# Side-chain replacements in a minibinder against a bacterial CheW-like domain-containing protein

The target is a bacterial CheW-like domain-containing protein.

Target sequence: MTDSASQAKVLTIRLPLQDKVLLLPYSMVAEVASLSLRPQDGGFLGSVEWRGVRIPVFSLERGCGQSADILAGRVRLAVLYGVSDPSRRPYYALVLAGMPRTEPVTAAQLATPDETEAQEACALLGVQALLGDETVFMPNILELEAWMDSVEIH

Starting binder sequence: MKEDLIKFLKGEISKEELIERAKKNLKDPDEEFEEIIEEVADEVNFSAENILQFDEILYEIENQ

Modelled complex:
């Protein structure tokens, strides 16, 4: 029984950060955009105009207390649908360091790391796993969006 | 080829037609098509469906 469930493929999208890869359901992403940003300090970088509305922009790596160099100018973003409170935050953006790729994934392809710095990993990144020989992170979206609420105040 | 990708995104040519043009006009299509996607990304937003289509196109190009 578990074997047949582990054979089902789930379509994901790989979001490249500077030195980490997020693995999210494909349906979470509305668009990949390059938009002008003058980043603020911290994990909340400010807002951009996207499709005629202002949406907030976040750096997950900075939310984890890591140094991330984000230069003023055009920044590549993944625009995601808001989940926890879409009437208040229908969209938000995460800063990318490259171009996303889609990835059909089965549970059998995901492995737990042996020994790992995952114990010291930021809670915002969620579950750490190996996809082949690549480390990926699968965030808990509700916890990520709660963090956004806490930092968006300035 | 950049113009062809933009036509595809506008719906003016099909995926199959874009693949044919890439194979015909690019010397190393798998590497060059990825670079073209990166160039266009600086000018044009991509829907999630576009990202999936790009991955399908890249797989088709690699498999000749």
């Amino acid at each position: 029984m578990t074997d047949s469930a582990s054979q089902a493929k789930v379509l994901t999208i790989r979001l490249p950060l500077q030195d980490k890869v997020l693995l999210l359901p494909y349906s979470m992403v509305a668009e990949v955009a390059s938009l002008s940003l003058r980043p603020q300090d911290g994990g909340f970088l400010g807002s951009v105009e996207w499709r005629g509305v202002r949406i907030p922009v976040f750096s997950l790596e900075r939310g984890c207390g890591q140094s991330a160099d984000i230069l003023a100018g055009r920044v590549r973003l993944a625009v995601l649908y808001g989940v926890s409170d879409p009437s208040r935050r229908p969209y938000y953006a995460l800063v990318l360091a490259g171009m996303p790729r889609t990835e059909p994934v089965t549970a059998a392809q995901l492995a737990t790391p042996d020994e790992t710095e995952a114990q010291e990993a930021c809670a915002l990144l969620g579950v750490q796993a190996l996809l082949g020989d690549e480390t990926v992170f699968m965030p808990n979206i509700l916890e990520l969006e709660a963090w956004m609420d806490s930092v968006e105040i300035h | 080829m950049k113009e062809d990708l933009i036509k595809f995104l506008k719906g003016e040519i099909s995926k199959e037609e874009l693949i044919e043009r890439a194979k015909k006009n690019l010397k190393d299509p798998d590497e060059e098509f990825e670079e073209i996607i990166e160039e266009v990304a600086d000018e044009v937003n991509f829907s999630a469906e576009n990202i999936l289509q790009f991955d399908e196109i890249l797989y088709e190009i690699e498999n000749q």

All structures and binding outcomes described here are computed, and none has been tested by experiment.

(1) The binder replacements L52I and L58F come out behind the starting design in the prediction. Binder L52 rests against target L11, Y26 and T102, whereas isoleucine misses T102. F58 gains contact with target R101, but binder A48 and E49 lose their backbone hydrogen bonds to target Y26. Either replacement may have unseated the start of helix 4.

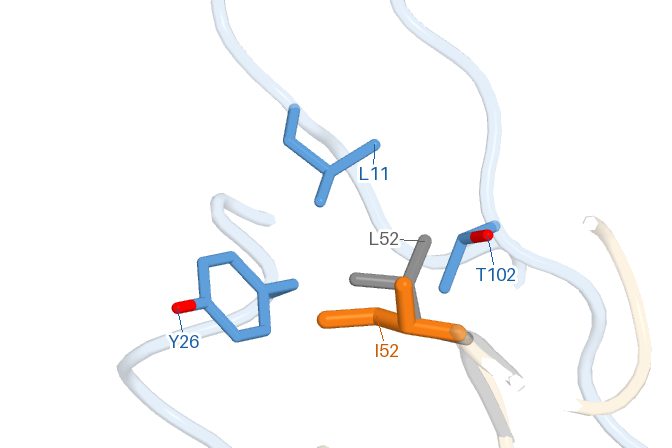
L52I beside target L11, Y26 and T102, with the old side chain gray, the new one orange and target residues blue. These views use one predicted model apiece and draw its polar contacts as dashes; the discussion ignores those that don't recur across predictions.

(2) With E38N and L52K, predicted binding is essentially unchanged, and the starting design remains the running best. Binder N38 exchanges a salt bridge to target R76 for hydrogen bonds. K52 still lies against target L11 and Y26, presumably through its hydrocarbon stem. It too misses T102, so that loss alone is unlikely to explain variant 1.

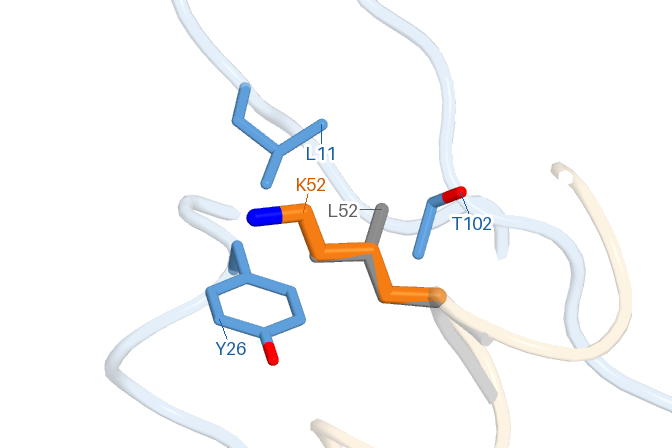
L52K with target L11, Y26 and T102.

(3) Predicted affinity increases with A41G and E56Q, and both are carried forward. Binder A41, in helix 3, makes a backbone hydrogen bond to target S34, while glycine only grazes S34, R76 and M99. New hydrogen bonds, however, join the binder's E38 backbone to target R76 and its N45 to the target's S34 backbone. Position 56 has no lasting contact, so a closer fit around glycine is plausible, although the replacements are not tested separately.

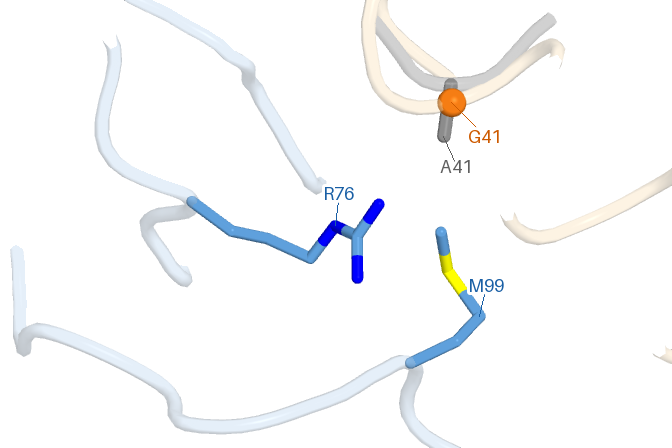
A41G with target R76 and M99.

(4) A variant carrying N45S, S47T and I51V scores below the new running best. In the binder's loop, S45 preserves the contacts with target E31, A33 and S34, and T47 stays peripheral. V51, in helix 4, still meets target V32 and adds P100. These contacts do not explain the decline.

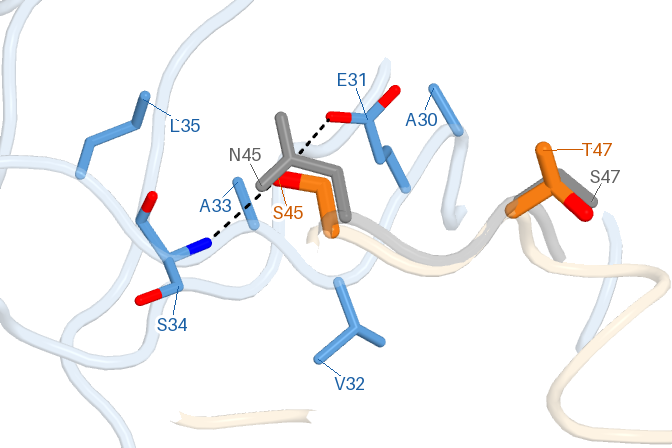
N45S and S47T along target residues A30 to L35.

(5) Combining D42E, A48W and I51L greatly reduces predicted binding. In the running best, binder D42 forms a salt bridge with target R76, A48 sits against target Y26, and I51 against target V32. The variant cannot be placed reliably, so its contacts are unknown. Tryptophan may be too bulky for the space alanine occupies, but any of the replacements could contribute.

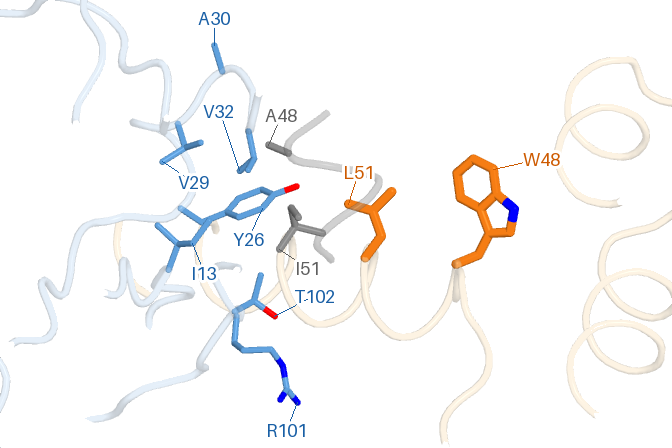
I51L and A48W, laid onto the earlier design's pose, with target I13, Y26, V29, A30, V32, R101 and T102.

(6) K15E with D42N scores about level with the running best and is not retained. Binder position 15, in helix 2, has no steady partner on the target. N42 keeps the backbone hydrogen bonds to target S34 and R74 and replaces the R76 salt bridge with a hydrogen bond, suggesting that the charge here is dispensable.

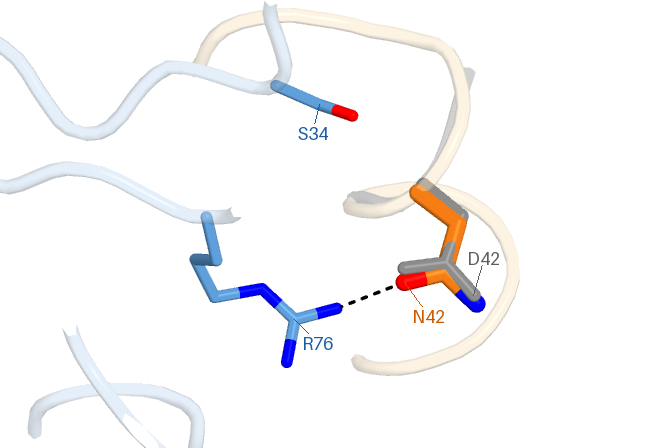
D42N with target S34 and R76.

(7) Together, E34K, A48H and L52A come out far behind in the prediction. Binder K34 puts a positive charge near target R101, where glutamate formed a salt bridge. A52 reaches target Y26 but loses L11 and T102, while H48 keeps its Y26 contacts and adds a hydrogen bond to the target's V29 backbone. Repulsion and lost nonpolar contact are both credible causes.

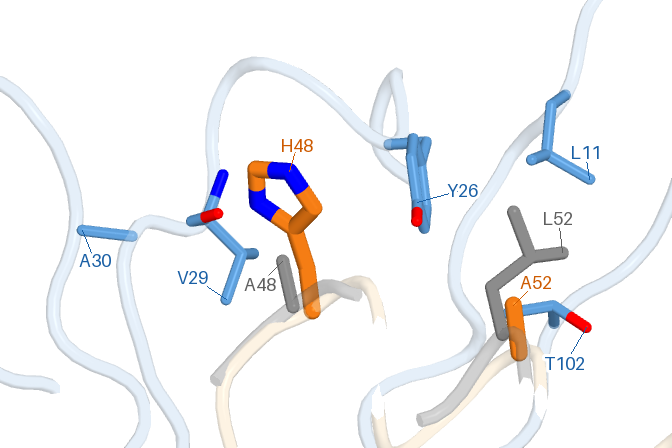
A48H and L52A with target L11, Y26, V29, A30 and T102.

(8) With D30A, E34I and L58I, predicted binding is improved, and this variant becomes the running best. Binder I34 gives up the salt bridge and only brushes target R101. Position 58 brushes R101 before and after, and binder position 30 makes no lasting contact. The contacts leave the gain unexplained, but the E34 salt bridge appears unnecessary, so its loss alone probably does not account for variant 7.

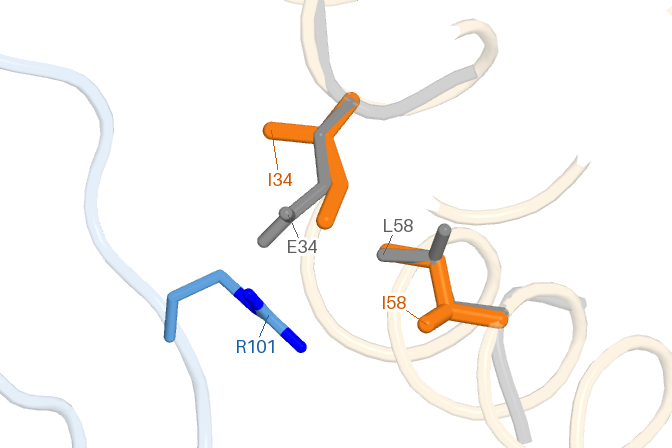
E34I and L58I with target R101.

(9) I19K, N45S and S47T leave predicted binding about unchanged and are not carried forward. Binder S45 remains against target E31 and A33 but loses the hydrogen bonds to E31 and S34. T47 stays at the margin, K19 makes no steady contact, and binder A48 gains contact with target V29. The loop seems to tolerate these small polar residues.

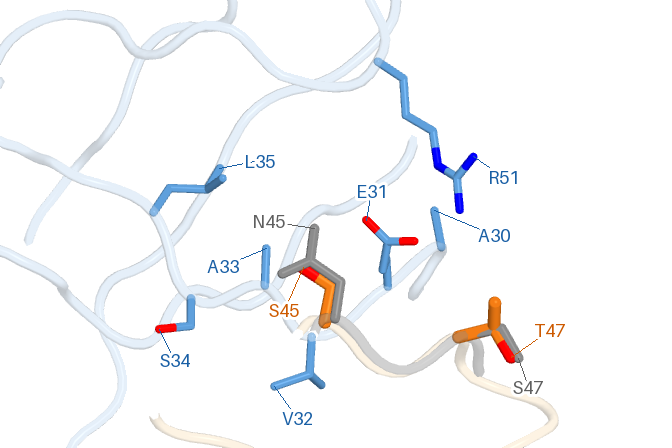
N45S and S47T with target A30 to L35 and R51.

(10) Predicted affinity decreases sharply with N45S and E49P, and no dependable pose emerges. In the running best, the backbone of binder E49 hydrogen-bonds to target Y26. Proline lacks an amide hydrogen and restricts the backbone, which could disrupt this arrangement. Since variant 9 tolerates N45S, proline is the likelier cause.

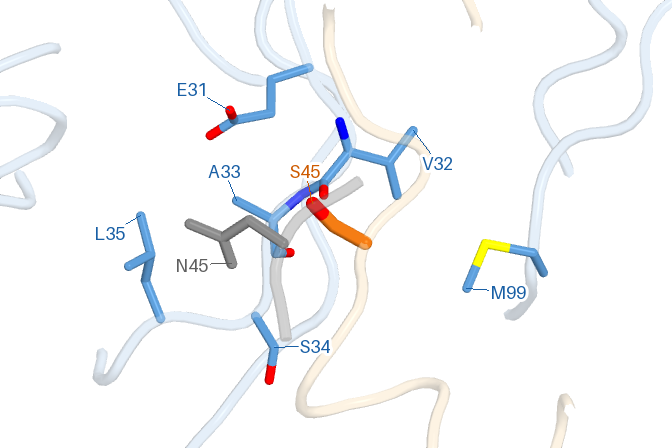
N45S, laid onto the earlier design's pose, with target E31 to L35 and M99.

(11) The variant with F33L, S47T and E49P scores far below the running best. The binder shifts on the target, T47 now meets target S27, and P49 has no stable contact in place of the bond to Y26. Binder position 33 engages the target in neither design. Proline, shared with variant 10, is again the main suspect.

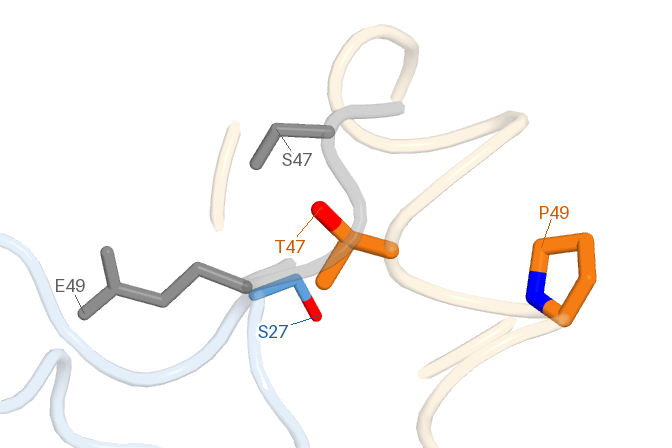
S47T and E49P with target S27, the old binder laid onto the new pose.

(12) N45S, S47T and I51V, now applied to the running best from variant 8, come out behind in the prediction. Binder V51 leaves target V32 for R101, S45 loses its hydrogen bond to target S34, and binder E38 loses its salt bridge to target R76. Variant 9 has the same loop replacements without penalty, which points to I51V. Valine, one carbon smaller, may fill the space beside V32 less well.

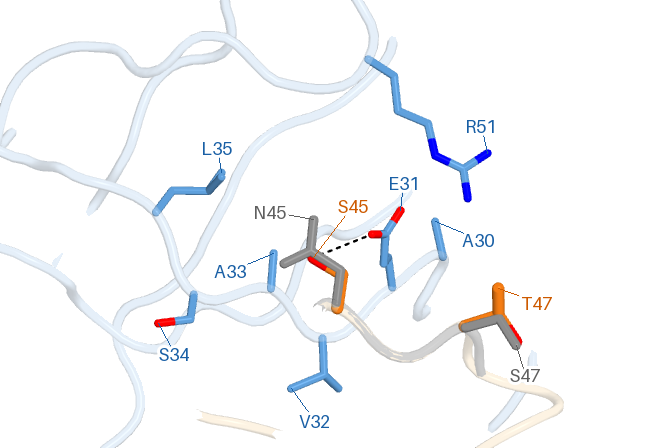
N45S and S47T beside target A30 to L35 and R51.

(13) For I13L, D42N and S47T, predicted binding is roughly unchanged, and the running best stands. Binder N42 again hydrogen-bonds to target R76 and keeps its backbone bonds, while loop residues L13 and T47 make little or no contact. Binder E38 also loses its salt bridge, so neutral hydrogen bonding appears sufficient at R76.

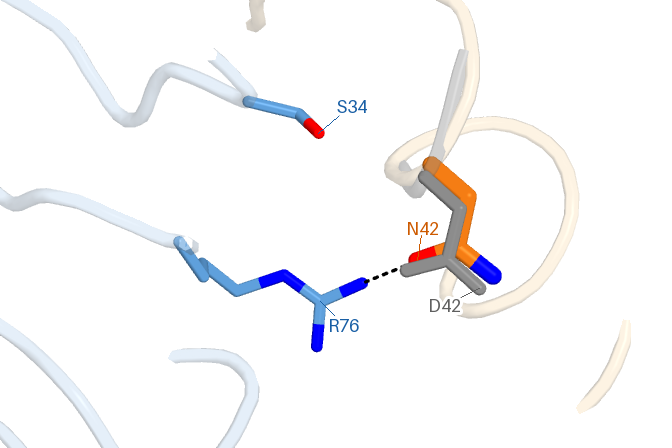
D42N beside target S34 and R76.

(14) Predicted binding is reduced by D42Q, A48M and I58Q. Binder Q42 keeps its backbone bonds but no longer engages target R76, and position 58 remains marginal. M48 spreads across target I13, Y26, V29 and E31, yet loses the backbone pairing with target A30. Binder E49 also loses its bond to Y26, and L52 its contact with target L11. The larger residue may gain its contacts by displacing helix 4.

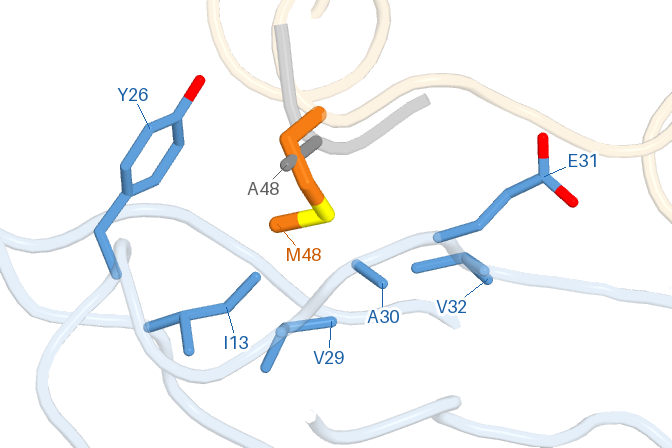
A48M with target I13, Y26 and V29 to V32.

(15) The pair N45S and I51V scores below the running best. Binder V51 moves from target V32 to R101 and T102. As in variant 12, position 45 loses its bond to target S34, and E38 its salt bridge. The decline therefore does not require S47T, and valine remains the most consistent explanation.

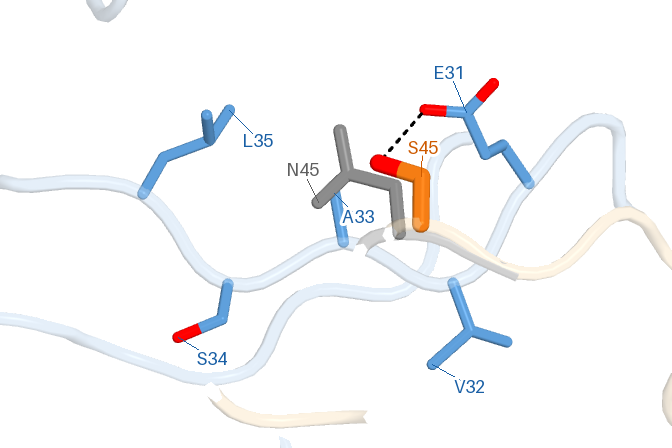
N45S with target E31 to L35.

(16) With D42N, F46Y and A48I, predicted affinity decreases steeply. The binder adopts a different pose in which none of these residues holds a contact, and E49 loses its bond to target Y26. Previously, binder F46 paired its backbone with target V32 and lay against M99. Because D42N is tolerated in variants 6 and 13, the added hydroxyl at 46 or the branched side chain at 48 is more probably responsible.

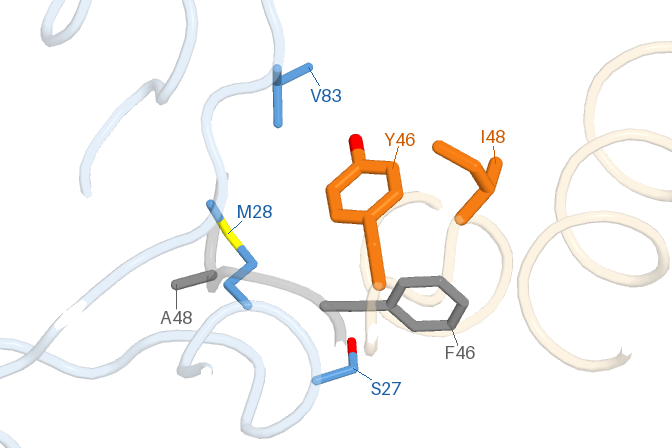
A48I and F46Y with target S27, M28 and V83, the old binder laid onto the new pose.

The best design overall is variant 8, which carries D30A, E34I, A41G, E56Q and L58I. It comes out ahead of the starting design in the prediction, with a confidently modelled interface.

Final binder sequence: MKEDLIKFLKGEISKEELIERAKKNLKDPAEEFIEIIEEVGDEVNFSAENILQFDQIIYEIENQ

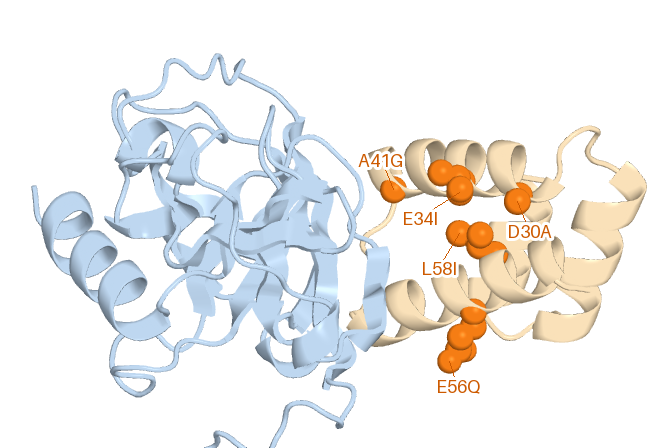
The final complex, with the target pale blue, the binder pale orange and side chains that differ from the start as orange spheres.

The predictions favor a binder that pairs its backbone with the target, F46 with target V32 and A48 with target A30, and surrounds that pairing with nonpolar contacts. Binder I37 and F46 cover target M99, I51 meets target V32, and a long side chain at 52, leucine or possibly lysine, spans target L11 and Y26.

Polar contacts complete the modelled interface. Binder positions 38 and 42 face target R76 and accept an acid or asparagine, with glycine at 41 in the best design. Asparagine or serine at 45 suits target E31. Binder D55 bonds to target R101 and T102, although, like I37, it is never varied.

The predictions disfavor proline at 49 and valine at 51. Every variant with a residue larger than alanine at 48 also falls behind, though always alongside other replacements. Lysine at 34, tyrosine at 46, alanine or isoleucine at 52 and phenylalanine at 58 warrant caution on weaker evidence, since each appears in only one combination.